A nanobody against a bacterial helix-turn-helix transcriptional regulator

The target, a helix-turn-helix transcriptional regulator or one domain of it: MDKEKLLKKFGEKVKLKRAELKLSQEELAFKCGFDRTYISLVERGLRNTSLSNLSILAEGLNTTISSLTEDL

The starting nanobody: QVQLQESGGGLVQAGGSLRLSCAVSGISVSTADNYWYRQAPGKQRELVAIIFTSGNIEYADSAKGRFTISRDNTKNTVYLQMDNLKPEDTAVYYCNAEEPDSSYWGQGTQVTVSS

Residues are numbered sequentially along each chain, without an antibody numbering scheme. All structures, and all judgments that binding rose, fell or held, were computed rather than measured.

The site lay mostly on helices. The nanobody's CDR1, CDR2 and framework met a stretch from target Glu12 to Lys22, while CDR3 reached target Arg18, Arg36 and Arg44. Each candidate was built on the best design so far, the current lead.

1. We began with p.Asp33Glu/p.Glu98Tyr. In CDR1, Asp33 formed a salt bridge with target Lys15; in CDR3, Glu98 formed one with target Arg18, close to the like-charged target Glu43. Were the binder to take on both swaps, the predicted result would be a large loss of binding. No reliable pose emerged. Lengthening one acid and removing the other may have disrupted both bridges.

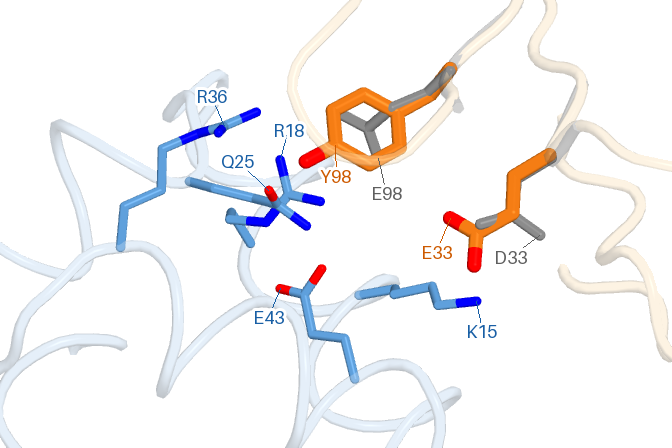
Here p.Asp33Glu/p.Glu98Tyr is overlaid on the earlier pose near target Lys15 and Arg18, with old side chains gray, new ones orange and target residues blue. These views use one predicted model apiece and draw its polar contacts as dashes; a bond that most other predictions lack is treated as absent in the text.

2. The same two bridging residues changed in p.Asp33Thr/p.Glu98Trp. Introduced into the current lead, the pair produced a large predicted loss, with no convincing placement. Neither replacement could offer a negative charge to target Lys15 or Arg18, a plausible cause.

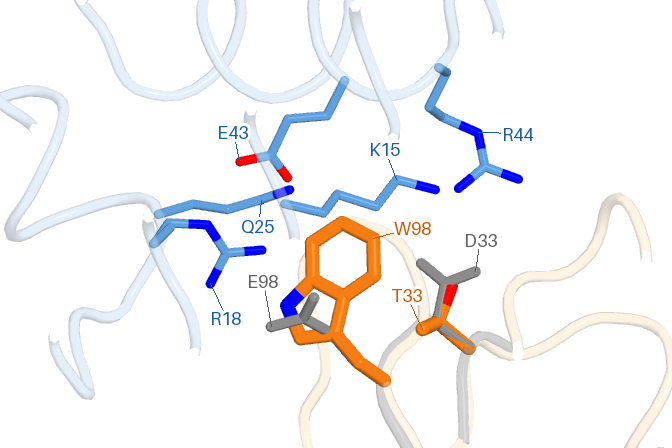
The p.Asp33Thr/p.Glu98Trp swaps are overlaid on the earlier pose near target Lys15 and Arg18.

3. In CDR2, p.Ile50Phe/p.Glu58Ile replaced two residues resting against target Leu16. Seemingly, this candidate's modelled affinity was far below the current lead's. Its pose was uncertain; perhaps the ring crowded the leucine, although either swap could have been responsible.

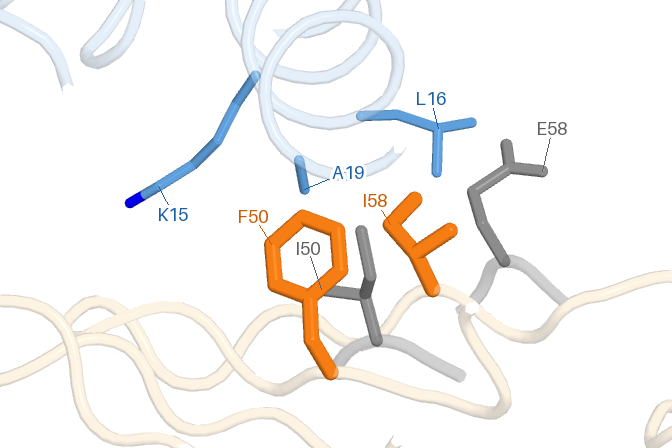
The p.Ile50Phe/p.Glu58Ile swaps appear with target Lys15, Leu16 and Ala19.

4. Next, p.Phe52Asp/p.Glu98Tyr altered the CDR2 ring lying against target Glu12 and Lys15, and the acid paired with target Arg18. With both, binding would be expected to fall sharply. No dependable pose was found, possibly because ring packing and a salt bridge went together.

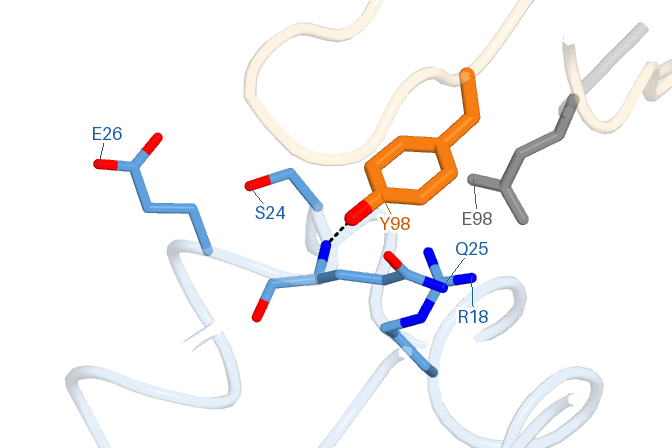
The p.Glu98Tyr swap appears with target Arg18, Ser24, Gln25 and Glu26.

5. With p.Ser28Ile/p.Ser102Gly, we came to CDR1 and CDR3 serines that made no lasting target contact. The swaps produced essentially no net change in predicted binding, and the current lead stayed. Their replacements made none either, which likely explained it, although binder Asp101 lost its bridge to target Arg36.

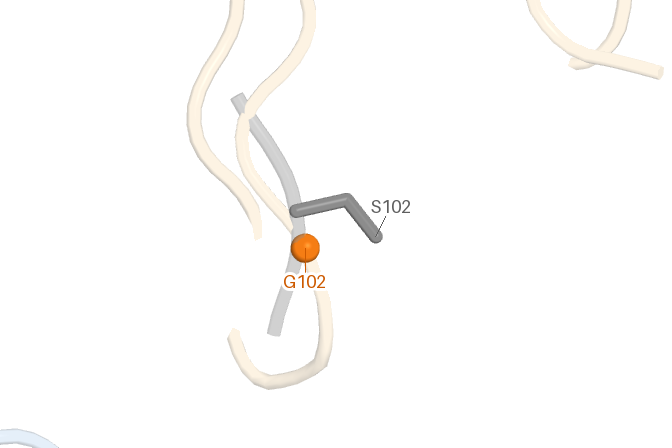
The p.Ser102Gly swap is shown, with no target residue near enough to draw.

6. In p.Ile50Trp/p.Pro100Phe, Ile50 had touched target Leu16, while CDR3's Pro100 had lain against target Arg44 and hydrogen-bonded through its backbone to target Arg36. The candidate's computed affinity appeared far lower. It found no settled position, suggesting that one or both rings were too bulky.

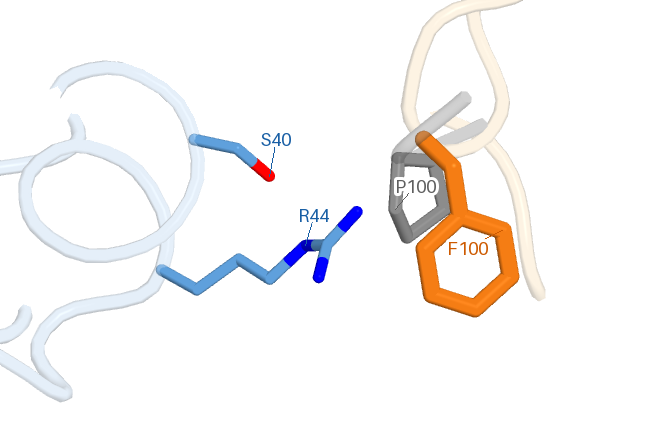
The p.Pro100Phe swap appears with target Ser40 and Arg44.

7. The single swap p.Phe52Asn replaced the ring against target Glu12 and Lys15. Were the binder to adopt it, the prediction would be a loss of binding. The pose became uncertain. A small amide probably could not cover the hydrocarbon stems of those side chains as phenylalanine had.

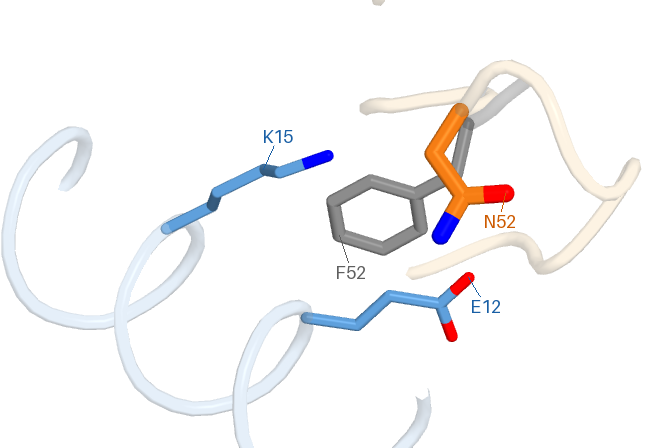
The p.Phe52Asn swap is overlaid on the earlier pose beside target Glu12 and Lys15.

8. Then came p.Tyr35Ser/p.Thr53Asp. CDR1's Tyr35 had rested on target Ala19; CDR2's Thr53 had no steady partner. Together the swaps produced a predicted gain, and this became the current lead. Ser35 made no lasting contact, but Asp53 bridged to target Lys8 despite the nearby target Glu12, and binder Glu98 gained a bridge to target Lys15. Better charge pairing may have outweighed lost packing, though neither swap was tested alone.

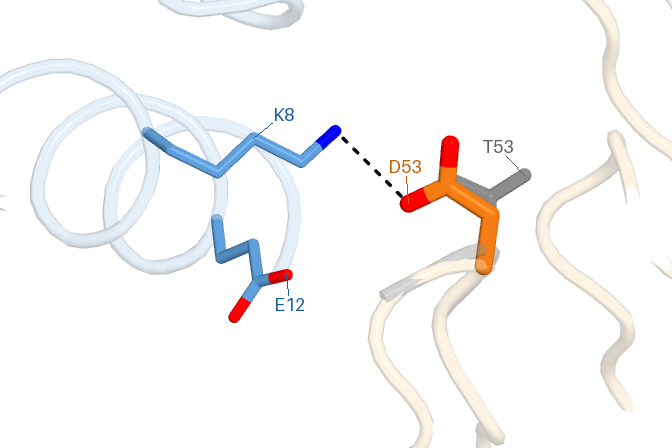
The p.Thr53Asp swap appears with target Lys8 and Glu12.

9. In CDR3, p.Glu98Trp/p.Asp101Leu removed two acids: Glu98 bridged to target Lys15 and Arg18, while Asp101 bridged to target Arg36 and hydrogen-bonded to target Ser40. Modelled affinity seemed higher, and both swaps were kept. The pose shifted, setting Trp98 against target Ala19, Lys22 and Leu23, and Leu101 against target Arg36. Framework Tyr37 and Arg45 gained hydrogen bonds to target Ala19 and Lys22, respectively. These contacts apparently compensated for the lost bridges, including binder Asp53's to target Lys8.

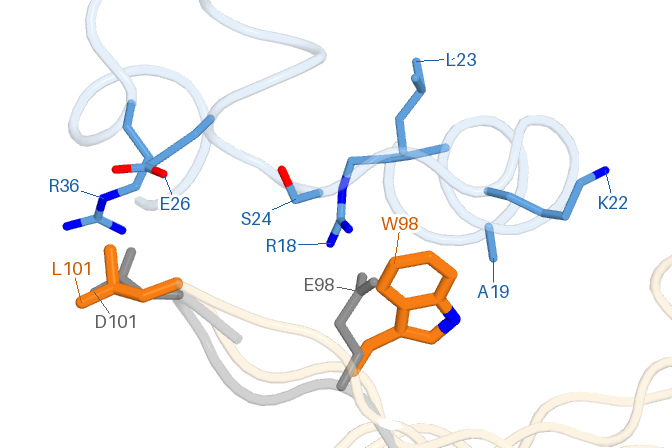
The p.Glu98Trp/p.Asp101Leu swaps appear near target Ala19, Lys22, Leu23 and Arg36, with the old binder overlaid on the new pose.

10. The swap p.Pro100Arg changed a residue that now only grazed target Gln25 and Arg36. Were the binder to carry it, a large loss of binding would be expected. No credible pose remained, perhaps because a long, positive side chain was unwelcome beside target Arg36.

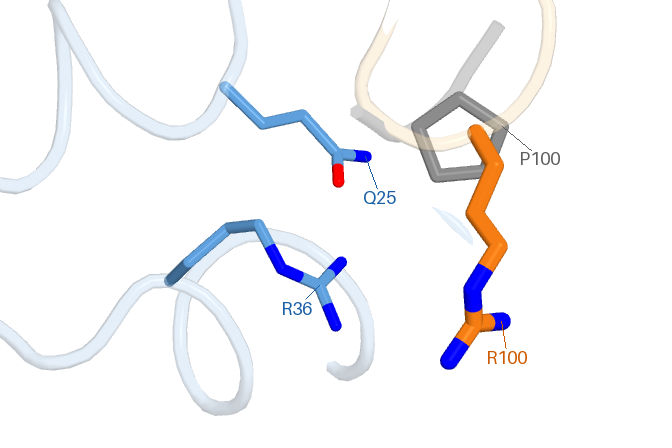
The p.Pro100Arg swap is overlaid on the earlier pose near target Gln25 and Arg36.

11. In p.Asn56Tyr/p.Trp98Glu, CDR2's Asn56 had hydrogen-bonded to target Glu12, and Trp98 had covered target Ala19, Lys22 and Leu23. The pair produced a large loss in computed binding. The pose moved: Tyr56 lay against target Glu12 and Leu16 without that hydrogen bond, while Glu98 bridged to target Lys15 near target Glu43. Binder Tyr37 lost its contacts too, so the new ones probably repaid too little.

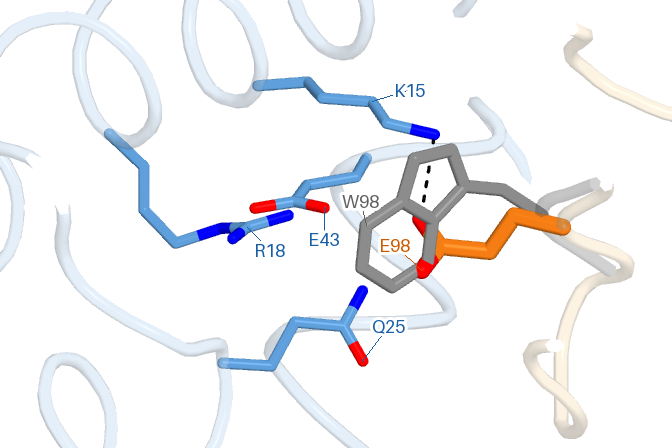
The p.Trp98Glu swap appears near target Lys15, Arg18 and Glu43, with the old binder overlaid on the new pose.

12. With p.Asp33Arg/p.Ile50Thr, we altered the acid paired with target Lys15 and a residue just brushing target Leu16 and Ala19. Predicted affinity was seemingly much lower, without a trustworthy pose. Reversing the charge opposite that lysine was the likelier, though unproven, cause.

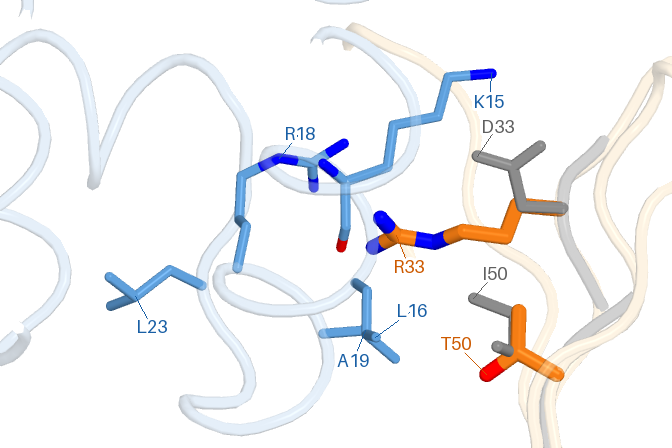
The p.Asp33Arg/p.Ile50Thr swaps are overlaid on the earlier pose near target Lys15, Leu16 and Ala19.

13. On its own, p.Trp98Glu removed the ring from target Ala19, Lys22 and Leu23. With this swap, the modelled result would be a loss of binding. Again the pose shifted, Glu98 bridged to target Lys15, and binder Tyr37 let go. Tryptophan apparently steadied this version of the interface, and the steeper fall in candidate 11 suggested an additional cost from Tyr56.

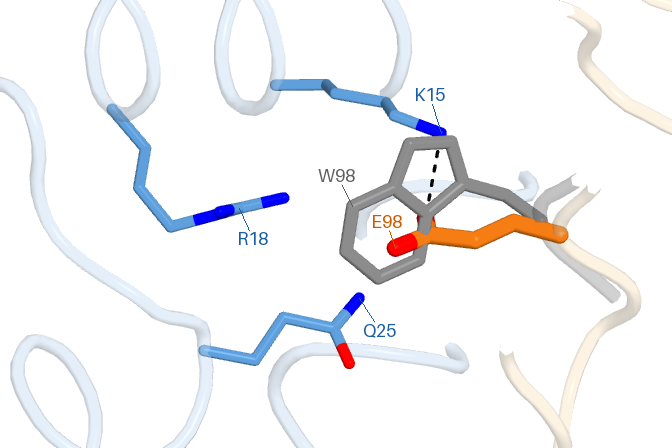
The p.Trp98Glu swap appears near target Lys15, Arg18 and Gln25, with the old binder overlaid on the new pose.

14. In p.Ile57Lys/p.Leu101Tyr, CDR2's Ile57 had no steady contact, and Leu101 leaned on target Arg36. Introduced into the current lead, they produced a predicted gain and were carried forward. Lys57 found no partner, while Tyr101 packed against target Glu26 and Arg36 and hydrogen-bonded to the latter. A ring with a polar tip plausibly suited this charged surface, though its contribution was not isolated.

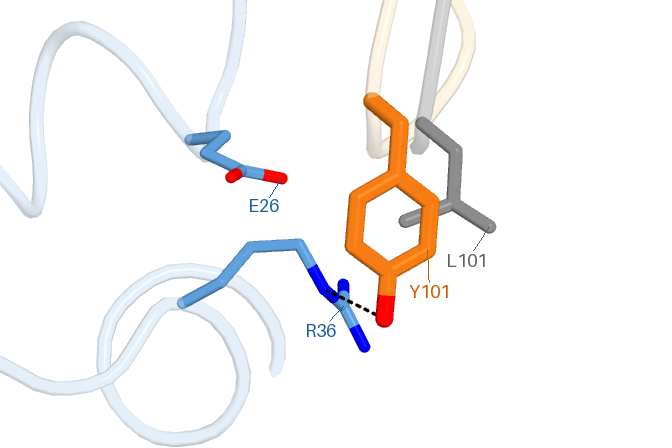
The p.Leu101Tyr swap appears with target Glu26 and Arg36.

15. Next was p.Ser35Lys/p.Trp98Glu. Ser35 lacked a steady partner, while Trp98 touched target Ala19, Lys22, Leu23 and Ser24. Computed affinity appeared higher, making this the current lead. Lys35 lay against target Ala19, despite the like charge of target Arg18, and Glu98 bridged to that arginine. Unlike in candidate 13, the pose held. Lys35 may have replaced some of tryptophan's packing, but positions 57 and 101 had also changed since then.

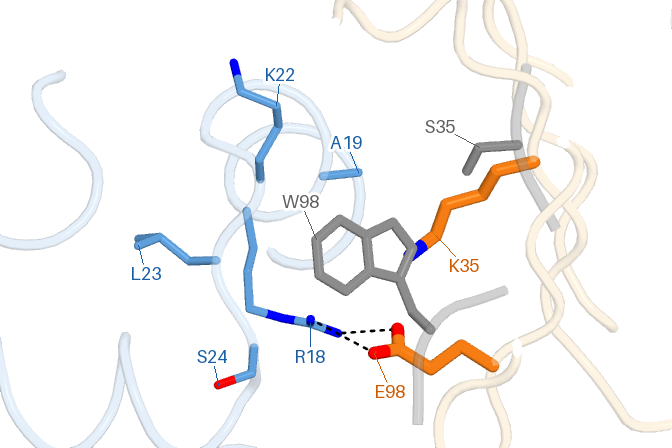
The p.Ser35Lys/p.Trp98Glu swaps appear near target Arg18, Ala19, Lys22 and Leu23.

16. In p.Phe52Tyr/p.Pro100Glu, Phe52 lay against target Glu12 and Lys15, and Pro100 skimmed target Gln25, Arg36, Ser40 and Arg44. Were the binder to take both, predicted binding would be about the same, so neither was kept. Tyr52 retained the packing and hydrogen-bonded to target Glu12's backbone; Glu100 bridged to target Arg44 and bonded through its backbone to target Arg36. Binder Asp53 lost a bridge to target Lys15, perhaps offsetting these additions.

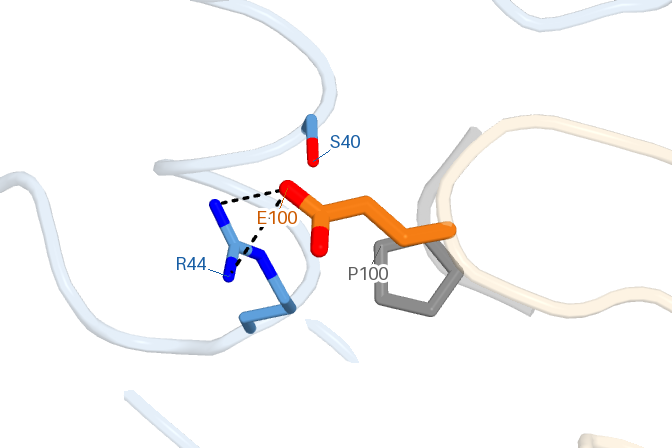
The p.Pro100Glu swap appears with target Ser40 and Arg44.

17. The pair p.Phe52Trp/p.Asn56Lys changed the ring against target Glu12 and Lys15 and the amide bonded to that glutamate. It produced a large predicted loss, leaving no well-defined pose. Lysine might have complemented target Glu12, but two larger side chains may have overcrowded the spot.

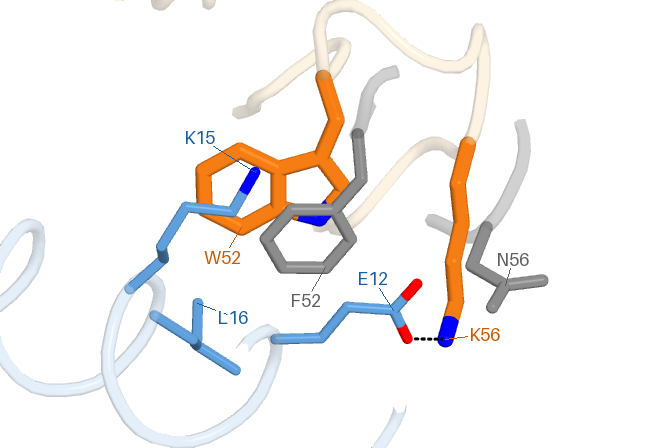
The p.Phe52Trp/p.Asn56Lys swaps appear with target Glu12, Lys15 and Leu16.

18. The swap p.Pro100Ile replaced the proline lightly touching target Gln25, Arg36, Ser40 and Arg44. Seemingly, modelled affinity exceeded the current lead's, and the swap was kept. Ile100 packed against target Arg44 and made a backbone hydrogen bond to target Arg36, although binder Tyr101 stopped packing there. A medium-sized hydrophobic side chain probably suited the stem of target Arg44.

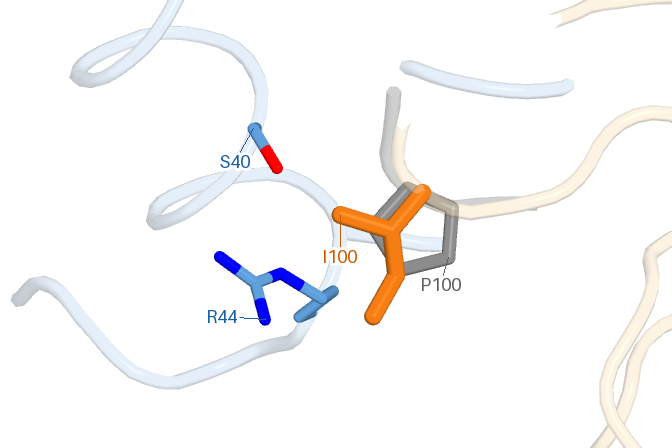
The p.Pro100Ile swap appears with target Ser40 and Arg44.

Candidate 18 was the best overall, with a confidently modelled interface and far better predicted binding than the start. It carried p.Tyr35Lys/p.Thr53Asp/p.Ile57Lys/p.Pro100Ile/p.Asp101Tyr.

Its sequence: QVQLQESGGGLVQAGGSLRLSCAVSGISVSTADNKWYRQAPGKQRELVAIIFDSGNKEYADSAKGRFTISRDNTKNTVYLQMDNLKPEDTAVYYCNAEEIYSSYWGQGTQVTVSS

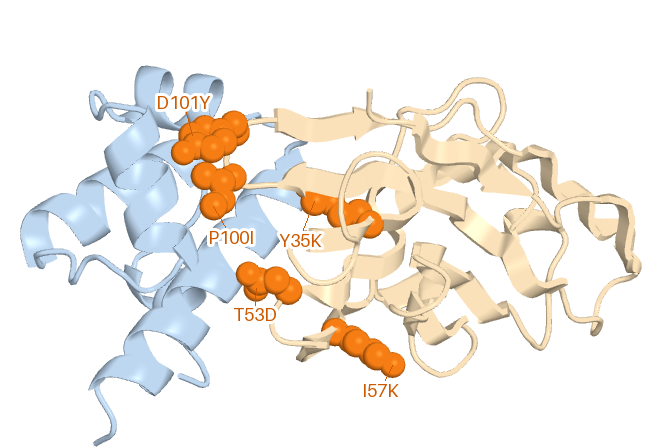
The whole final complex shows the target in pale blue, the binder in pale orange and side chains differing from the start as orange spheres.

The predictions favored acids facing the target's positive residues: binder Asp33 at Lys15, Asp53 at Lys8 and Lys15, and Glu98 at Arg18. Position 98 depended on context, since tryptophan was preferred before positions 35, 57 and 101 changed. Around target Glu12, they favored a phenylalanine-sized ring at binder position 52 and small hydrogen-bonding partners at 54 and 56.

Packing came from binder Glu58 on target Leu16, Lys35 and Leu47 on target Ala19, and a medium hydrophobic residue at 100 on target Arg44. Framework Tyr37 and Arg45 added hydrogen bonds to target Ala19 and Lys22.

The predictions argued against arginine at binder position 100 and asparagine at 52. On the weaker evidence of paired swaps, they also discouraged replacing Asp33, putting large rings at 50 or 100, and enlarging 56.